User: What surface does this nanobody cover on its target, an Hsp20/alpha crystallin family protein from a Calditrichota bacterium?

Target: MTDPKHHSLKPATSTSLQLISPVRADLLPRPRYYLVPEVEIIATAQEILLIIDMPGVPDEWLDVVLDRDQLTVEGIVRMPAEIAANERHFFAFRRQFRIEESIDRRKVSGSFRDGELRIHLPRQDGAKPVKIRIK

Starting nanobody: QVQLQESGGGSVQAGGSLRLSCVASGSISRIIARDWYRQAPGKQRELVAGINSYGSTDYGDFVKGRFTISRDNAKNTVYLQMDSLKPEDTAVYYCAAIVLTRRGVITLYWGHGTQVTVSS

Predicted structure:
């Protein structure tokens, strides 16, 4: 069995950041509690990668919005059926990030699997190091 | 695994006060909320009050400012201060702990309950 090596900035992910948003937070009852997700930030010369841990959030209850330089992530956590509660008795993960001007907003992509959200923020070409060959 | 033990229940006349306590022990690090529920005979269990790990609180609509939830993290204890008690508050009161695992599963642990009786 061979493990694939993933270091590419071109995973086979759709524009899931935009496609998941039909169920936006402004259309849902406000959650009883907000949870702060754990985040890992990996910065290279080519991109910034955000790895956001949101266990218990199903795909259809994830909302990711980039508005100007503000990236907002919100995911609703399922409640056990045995809790008889009003429509606000649920939890939501929520975190906001300010995106650097050096990021090419047109190339932002993401994927969500097993409660882990990965957001790729590629740097603009002018912000990347250039190797200069000396003859 | 979380164990919960309620105390402070009893009998009181209408207009009186009681303070319920719930001590948590065991694997408490993943508790995301501590709640009080109540159940009167023939009725469904209903939320009275809750407090999350950040200190944010919520109350059932029937509470109308009469009850206050609080916590003492050093003792792993939550409290329910019940003032201006009415006969309709008569019920068994249960504390609950809500745990969110890293696998994304919400698990609910219940105490054994403590009886509150409010007489006219």
């Amino acid at each position: 069995m061979t493990d694939p090596k993933h270091h590419s900035l071109k995973p086979a992910t759709s524009t899931s950041l935009q496609l998941i948003s039909p169920v936006r937070a402004d259309l849902l009852p406000r959650p009883r509690y907000y949870l702060v997700p754990e985040v890992e930030i990996i910065a290279t010369a080519q991109e910034i990668l955000l790895i956001i841990d949101m266990p218990g959030v199903p795909d259809e209850w994830l909302d990711v919005v980039l508005d100007r330089d503000q990236l907002t992530v919100e995911g609703i956590v399922r409640m056990p059926a045995e809790i008889a509660a009003n429509e606000r008795h649920f939890f939501a993960f929520r975190r906001q990030f300010r995106i650097e001007e050096s990021i090419d907003r047109r190339k932002v992509s993401g994927s969500f699997r097993d409660g882990e959200l990965r957001i790729h923020l590629p740097r603009q070409d002018g912000a990347k190091p250039v190797k200069i060959r000396i003859k | 695994q979380v164990q919960l033990q309620e105390s402070g229940g009893g009998s009181v006349q209408a207009g009186g006060s009681l303070r319920l306590s719930c001590v948590a022990s065991g694997s408490i690090s993943r508790i995301i909320a501590r709640d009080w529920y109540r159940q009167a005979p023939g009725k469904q269990r209903e939320l009275v009050a809750g407090i999350n790990s950040y200190g944010s609180t919520d109350y059932g609509d029937f509470v109308k400012g009469r009850f206050t939830i609080s916590r003492d993290n050093a003792k792993n204890t939550v409290y329910l201060q019940m003032d201006s008690l009415k006969p309709e508050d008569t019920a068994v009161y249960y504390c609950a702990a809500i745990v969110l695992t890293r696998r994304g599963v919400i698990t609910l642990y219940w105490g054994h309950g403590t009886q509150v009786t409010v007489s006219s």

Expert: It covers a largely hydrophobic patch, including target strand residues Tyr33, Leu35, Phe91 and Phe93, loop residues Val77, Met79 and Pro80, and helical Ile83. Target Arg32 forms salt bridges with the nanobody's Asp35 and Asp58. Numbering runs sequentially along each chain, without an antibody scheme. All structures and outcomes here are a model's predictions, not laboratory measurements.

User: What happens with nanobody mutations Ala33→Ser in CDR1 and Ile106→Leu in CDR3?

Expert: Ala33 packs on target Tyr33 and Phe91, and Ile106 on target Val77, Met79 and Pro80. Predicted binding is weaker, and the model cannot place the mutant confidently. Both mutations alter hydrophobic contacts, so either could be responsible.

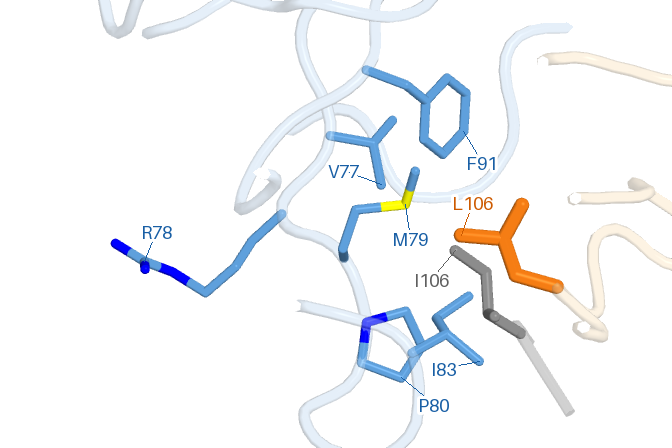
Ile106→Leu near target Val77, Met79 and Pro80, with the old side chain gray, the new one orange and target residues blue. Only one of the repeated predictions is pictured each time, with dashes for its possible hydrogen bonds; some don't hold up in repeat predictions, and the text doesn't count them.

User: Back on the starting design, what about Ile51→Asp in CDR2?

Expert: Ile51 only grazes target Tyr33. This mutant is less likely to bind, by the model, and has no reliable pose. That position usually faces a nanobody's core, where a charge could unsettle CDR2.

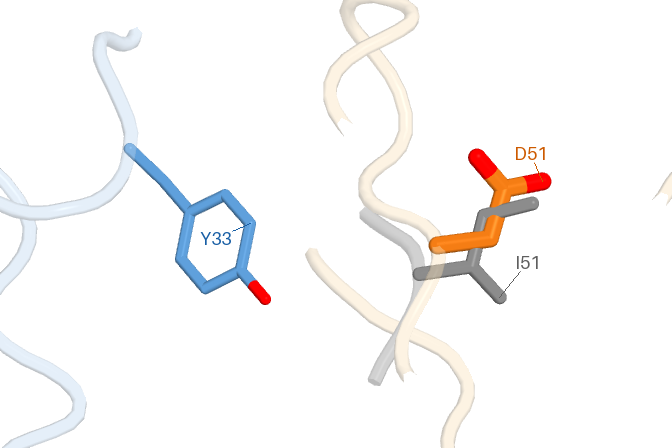
Ile51→Asp beside target Tyr33.

User: And Ala33→Ser with Asn52→Ile in CDR2?

Expert: Both original residues lie against target Tyr33, with Ala33 also on Phe91. Predicted affinity is about unchanged. Ile52 reaches both target rings, but Ser33 keeps only Phe91, and nanobody Asp58 stops packing on target Arg32. Gains and losses may cancel, and the starting design stays.

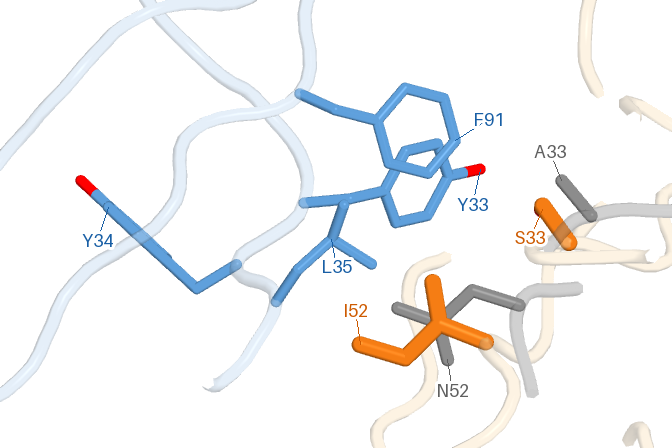
Asn52→Ile and Ala33→Ser near target Tyr33 and Phe91.

User: How does Gly104→Asp in CDR3 fare?

Expert: Gly104 brushes target Pro55 and Gly56. The predicted effect is negative, with no dependable placement. The loop may need glycine's flexibility, or lack room for a charged side chain.

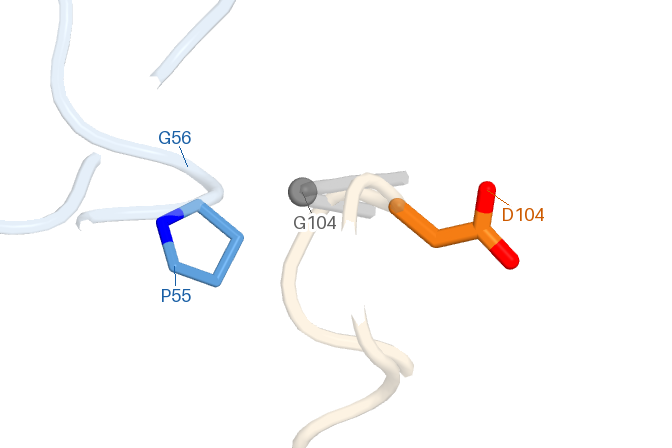
Gly104→Asp beside target Pro55 and Gly56.

User: What about aspartate in CDR2, with Ser56→Asp?

Expert: Ser56 makes marginal contact with target Tyr33. Predicted binding stays much the same. Asp56 is equally peripheral, which probably explains the tolerance, although nanobody Leu108 picks up target Pro80. The mutation is not kept.

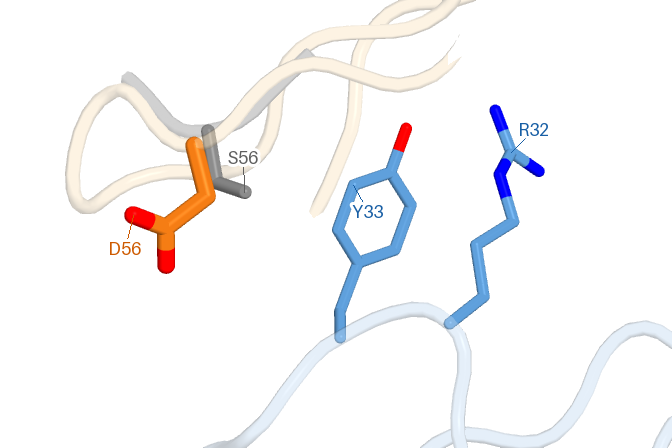
Ser56→Asp near target Arg32 and Tyr33.

User: Suppose Asn52→Ile and Ile106→Leu are combined with Leu108→Met in CDR3?

Expert: On the target, Asn52 touches Tyr33, Ile106 touches Val77, Met79 and Pro80, and Leu108 touches Ile83. Predicted affinity increases greatly, making this the best design so far.

The nanobody shifts position. Ile52 spans target Tyr33 and Phe91, Leu106 trades Met79 for Ile83, and Met108 stays on Ile83. Target Arg88 gains a salt bridge with nanobody Asp35 and packing from Ile98, while nanobody Tyr37 meets target Asn86. Nanobody Ala33 and Asp58 lose packing on target Tyr33 and Arg32, respectively. The new seating probably underlies the gain, but no single mutation can take the credit.

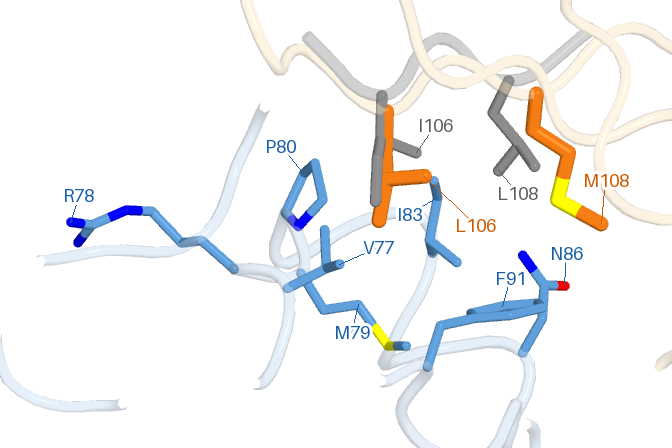
Ile106→Leu and Leu108→Met near target Val77, Pro80, Ile83 and Asn86.

User: Building on that, what does Gly50→Thr in CDR2 do?

Expert: Gly50 is barely within reach of target Arg88. Predicted binding is stronger, and the mutation is carried forward. Thr50 packs on target Tyr33 and Arg88 and hydrogen-bonds to the arginine. Threonine likely fills a gap, offering both a methyl group and a hydroxyl.

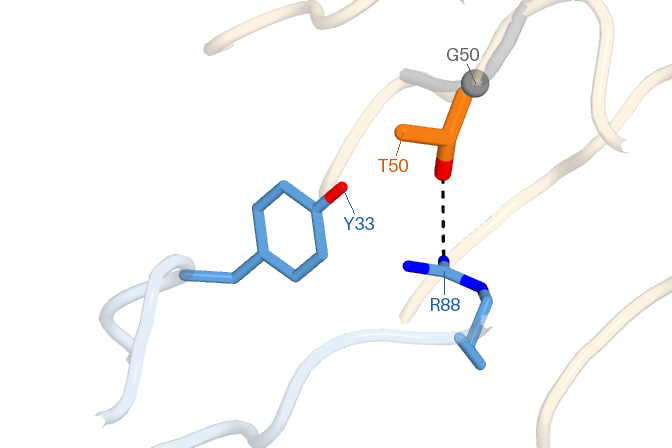
Gly50→Thr between target Tyr33 and Arg88.

User: What about Thr50→Gly together with Thr101→Asp and Leu106→Pro in CDR3?

Expert: Thr50 holds target Tyr33 and Arg88, Thr101 skims Pro55, and Leu106 now rests on Val77, Met79 and Pro80. Predicted affinity decreases sharply, and no convincing pose emerges. Besides the loss of threonine's contacts, proline or the added charge may distort CDR3.

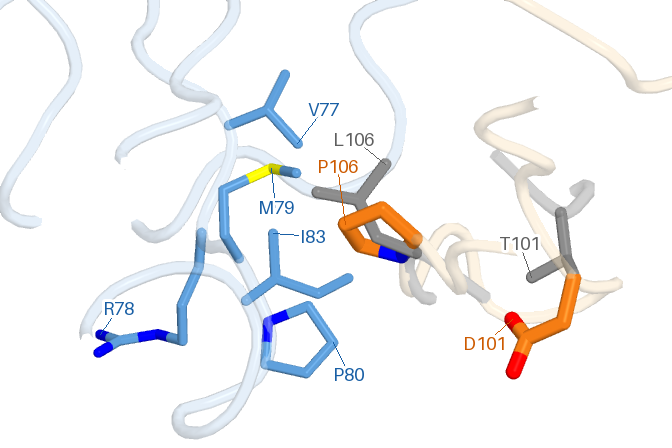
Leu106→Pro and Thr101→Asp, with target Val77, Met79 and Pro80.

User: And Ile32→Leu in CDR1, with Ser53→Lys and Tyr54→Ile in CDR2?

Expert: Ile32 packs on target Leu35 and Phe91, Ser53 grazes Leu35, and Tyr54 lies on Val36. The predicted effect is strongly negative. Leu32 keeps both partners, but Lys53 has no consistent contact and Ile54 only brushes target Tyr34. Nanobody Ile98 gains target Ile83, while Ala33, Asp35 and Tyr37 lose their links to target Phe91, Arg88 and Asn86. Those wider losses may explain the drop.

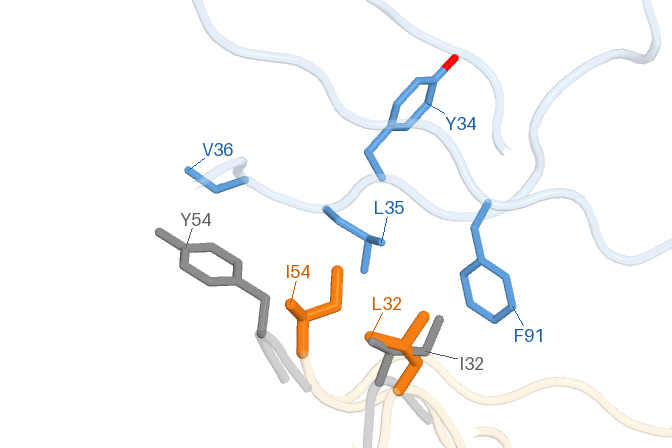
Ile32→Leu and Tyr54→Ile near target Tyr34, Leu35, Val36 and Phe91.

User: How about Thr50→Asp, plus Thr101→Trp and Thr107→Trp in CDR3?

Expert: Thr50 engages target Tyr33 and Arg88, while Thr101 and Thr107 lightly touch Pro55 and Ile83, respectively. By the model, this mutant is far less likely to bind, and its placement is uncertain. Aspartate could in principle pair with arginine, but it lacks threonine's methyl group, and two tryptophans may crowd CDR3.

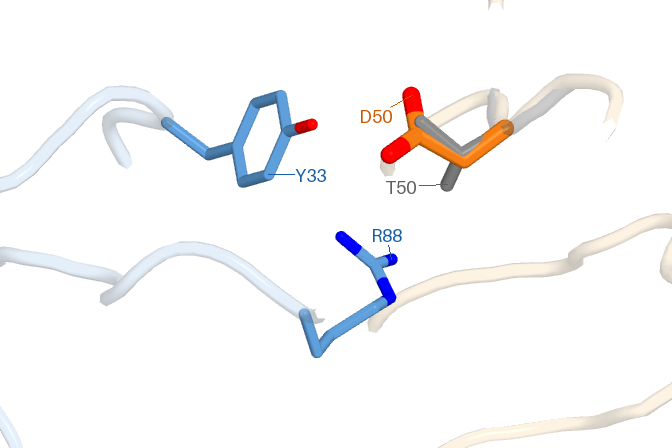
Thr50→Asp near target Tyr33 and Arg88, with the mutant overlaid on the earlier design's pose.

User: What does Ile52→Asn do alone?

Expert: Ile52 sits against target Tyr33 and Phe91. Predicted binding is much weaker, with no trustworthy pose. This reversal isolates isoleucine's importance in the best design so far, probably because a branched hydrocarbon suits those two rings better than a polar amide.

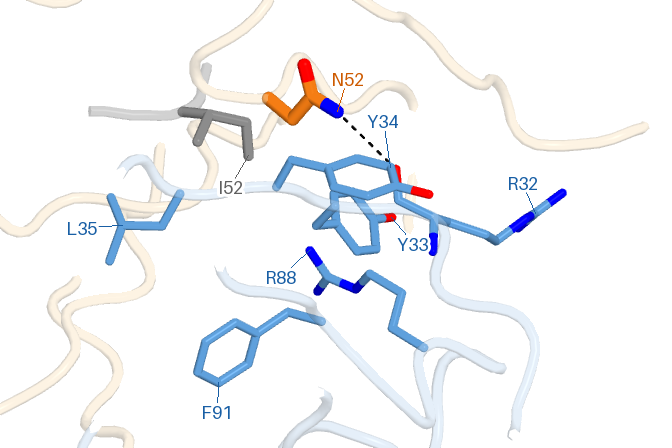
Ile52→Asn near target Tyr33 and Phe91.

User: What about Thr50→Ile with Leu106→Gln?

Expert: Thr50 hydrogen-bonds to target Arg88 and packs on it and Tyr33, while Leu106 covers Val77, Met79 and Pro80. Predicted affinity decreases. In a shifted pose, Ile50 keeps only Tyr33 and Gln106 just skims Pro80, though nanobody Val105 moves onto target Met79 and Pro80. Nanobody Asp35 and Ile98 lose target Arg88, and Tyr37 loses Asn86. Each swap seems mismatched, removing a hydroxyl beside arginine or putting an amide on a greasy patch.

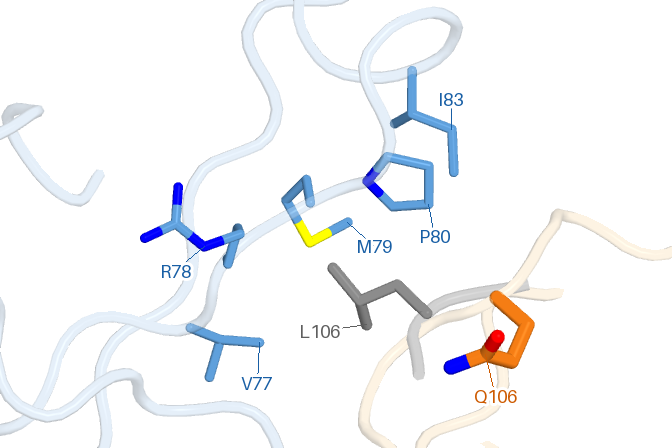
Leu106→Gln near target Val77, Met79 and Pro80.

User: And Thr50→Gly with Arg102→Gly in CDR3?

Expert: Thr50 contacts target Tyr33 and Arg88, whereas Arg102 hardly touches Pro55. The mutant is much less likely to bind, by the model, which finds no firm pose. An earlier design docks with Gly50, so losing Arg102 probably contributes, though its slight contact does not explain why.

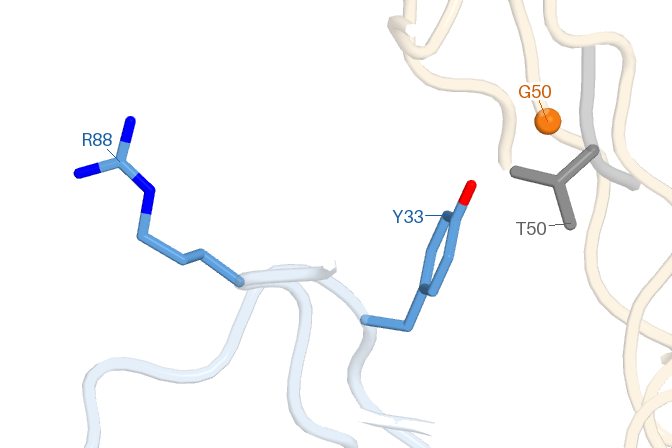
Thr50→Gly between target Tyr33 and Arg88.

User: What comes of Ala33→Ser with Tyr54→Ser?

Expert: Ala33 rests on target Phe91, and Tyr54 on target Val36. The predicted effect is positive, and both mutations join the best design so far. Ser33 keeps Phe91, while Ser54 only grazes target Tyr34. Nanobody Tyr37 now hydrogen-bonds to the backbone of target Asn86, the backbone of nanobody Leu47 bonds to target Glu87, and Met108 adds packing on Asn86. Thr50 stops packing on Arg88 but keeps its hydrogen bond. The gain seems indirect, perhaps from the framework settling closer, and neither serine is isolated as its cause.

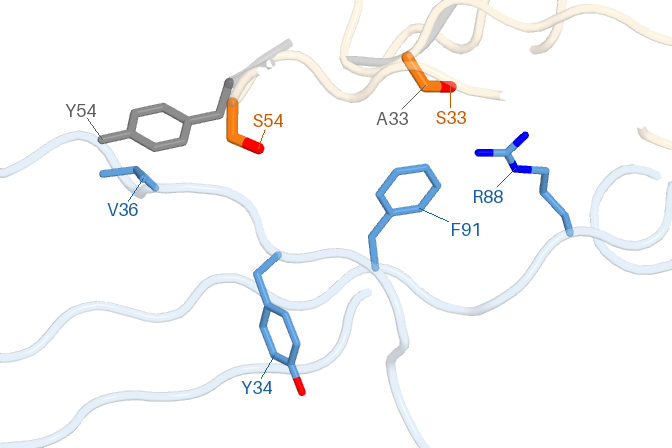
Ala33→Ser and Tyr54→Ser near target Tyr34, Val36 and Phe91.

User: From there, what about Asp58→Met in CDR2, with Gly104→Tyr and Leu106→Tyr?

Expert: Asp58 packs on target Arg32 and Tyr33, with a salt bridge to the first and a hydrogen bond to the second. Gly104 brushes target Pro55 and Gly56, and Leu106 covers Val77, Met79 and Pro80. Predicted affinity decreases steeply.

Met58 keeps only the packing. Tyr104 reaches target Asp114, and Tyr106 lies on Pro55, Gly56, Val77 and Pro80, hydrogen-bonding to Pro55's backbone. The pose moves, separating nanobody Asp35 from target Arg88 and Tyr37 from Asn86. The new aromatic contacts apparently cannot repay the lost polar ones.

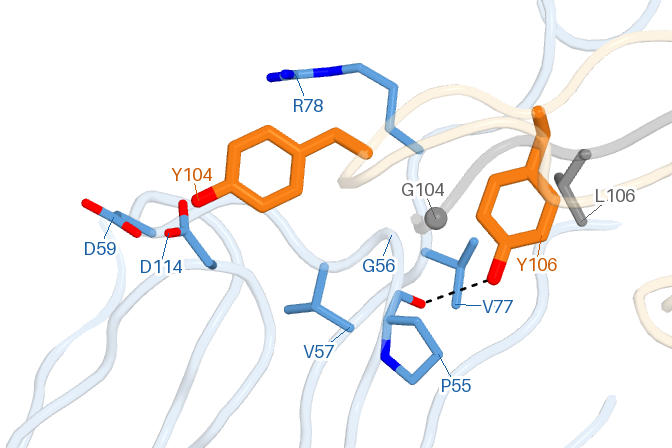
Leu106→Tyr and Gly104→Tyr near target Pro55, Gly56, Val77 and Asp114.

User: How do Thr50→Gly, Leu106→Val and Met108→Leu fare?

Expert: On the target, Thr50 touches Tyr33 and bonds to Arg88, Leu106 covers Val77, Met79 and Pro80, and Met108 meets Ile83 and Asn86. Predicted binding is far weaker. Gly50 barely reaches Arg88, Val106 misses Val77, and Leu108 trades Asn86 for Glu82. Nanobody Ile98 moves from target Arg88 to Ile83, and the hydrogen bonds from nanobody Tyr37 and Leu47 disappear. The shorter side chains probably loosen the fit around target residues 86 to 88.

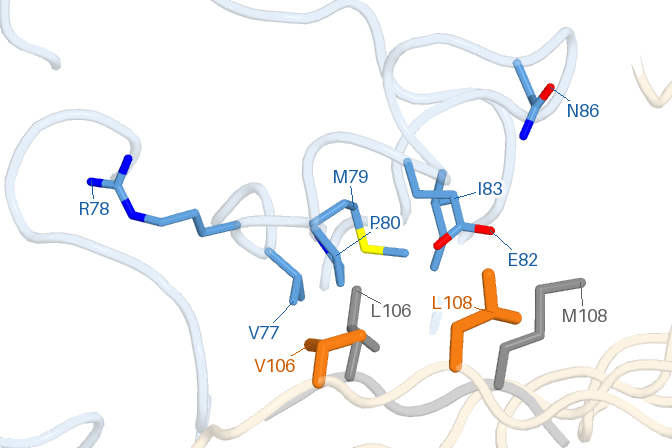
Leu106→Val and Met108→Leu near target Val77, Glu82, Ile83 and Asn86.

User: And Ile52→Met, Asp58→Gln and Arg102→Lys?

Expert: Ile52 packs on target Tyr33 and Phe91, Asp58 pairs with Arg32 and Tyr33, and Arg102 skims Pro55. The predicted effect is heavily negative, leaving the pose unresolved. Losing isoleucine's shape or aspartate's charge could matter, but the three mutations cannot be separated.

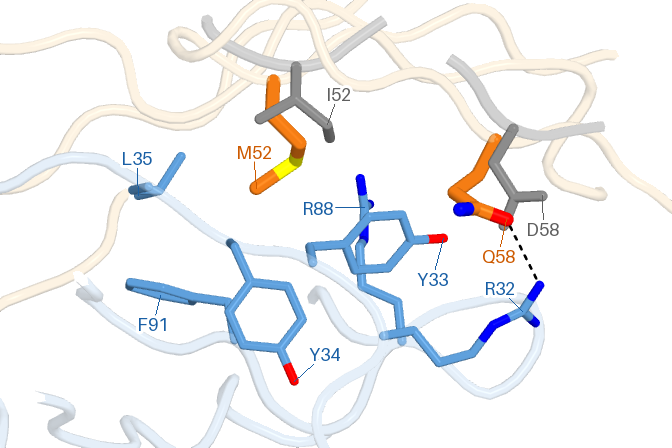
Ile52→Met and Asp58→Gln near target Arg32, Tyr33 and Phe91.

User: Which design comes out best overall, and what does this target want?

Expert: The best carries Ala33→Ser, Gly50→Thr, Asn52→Ile, Tyr54→Ser, Ile106→Leu and Leu108→Met. Its predicted binding is much stronger than the starting design's, and its modelled interface is confident.

Final nanobody: QVQLQESGGGSVQAGGSLRLSCVASGSISRIISRDWYRQAPGKQRELVATIISSGSTDYGDFVKGRFTISRDNAKNTVYLQMDSLKPEDTAVYYCAAIVLTRRGVLTMYWGHGTQVTVSS

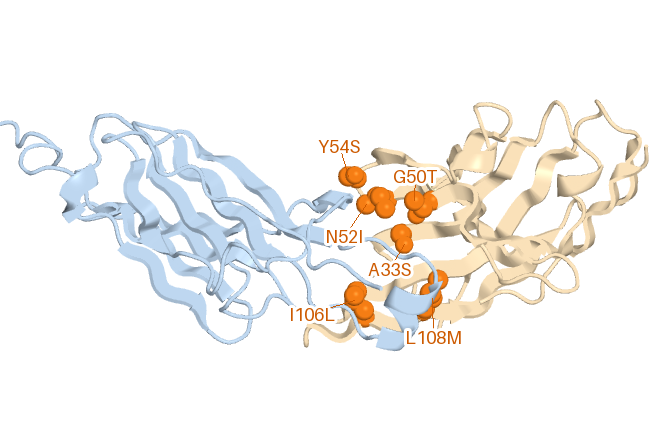
The final complex, with the target pale blue, the nanobody pale orange and side chains that differ from the start as orange spheres.

The predictions favor aliphatic side chains on the target's hydrophobic surface. Nanobody Ile52 covers target Tyr33 and Phe91, with Ile32 and Ile98 also on Phe91. Nanobody Leu100 meets target Pro55, Val77 and Phe93, Leu106 covers Val77, Met79 and Pro80, and Met108 reaches Ile83 and Asn86.

They also favor polar partners alongside: nanobody Asp58 for target Arg32 and Tyr33, Asp35 and the small, hydroxyl-bearing Thr50 for target Arg88, and framework Tyr37 and the Leu47 backbone for target Asn86 and Glu87. Ile52 and Thr50 have the clearest support, since each is tested alone.

The predictions argue against aspartate at nanobody positions 51 and 104 and asparagine at 52. Less certainly, because the mutations come in groups, they disfavor removing Asp58's charge, replacing Leu106, or adding bulky aromatics to CDR3. New contacts are unlikely to help if they cost the hold on target Asn86 and Arg88.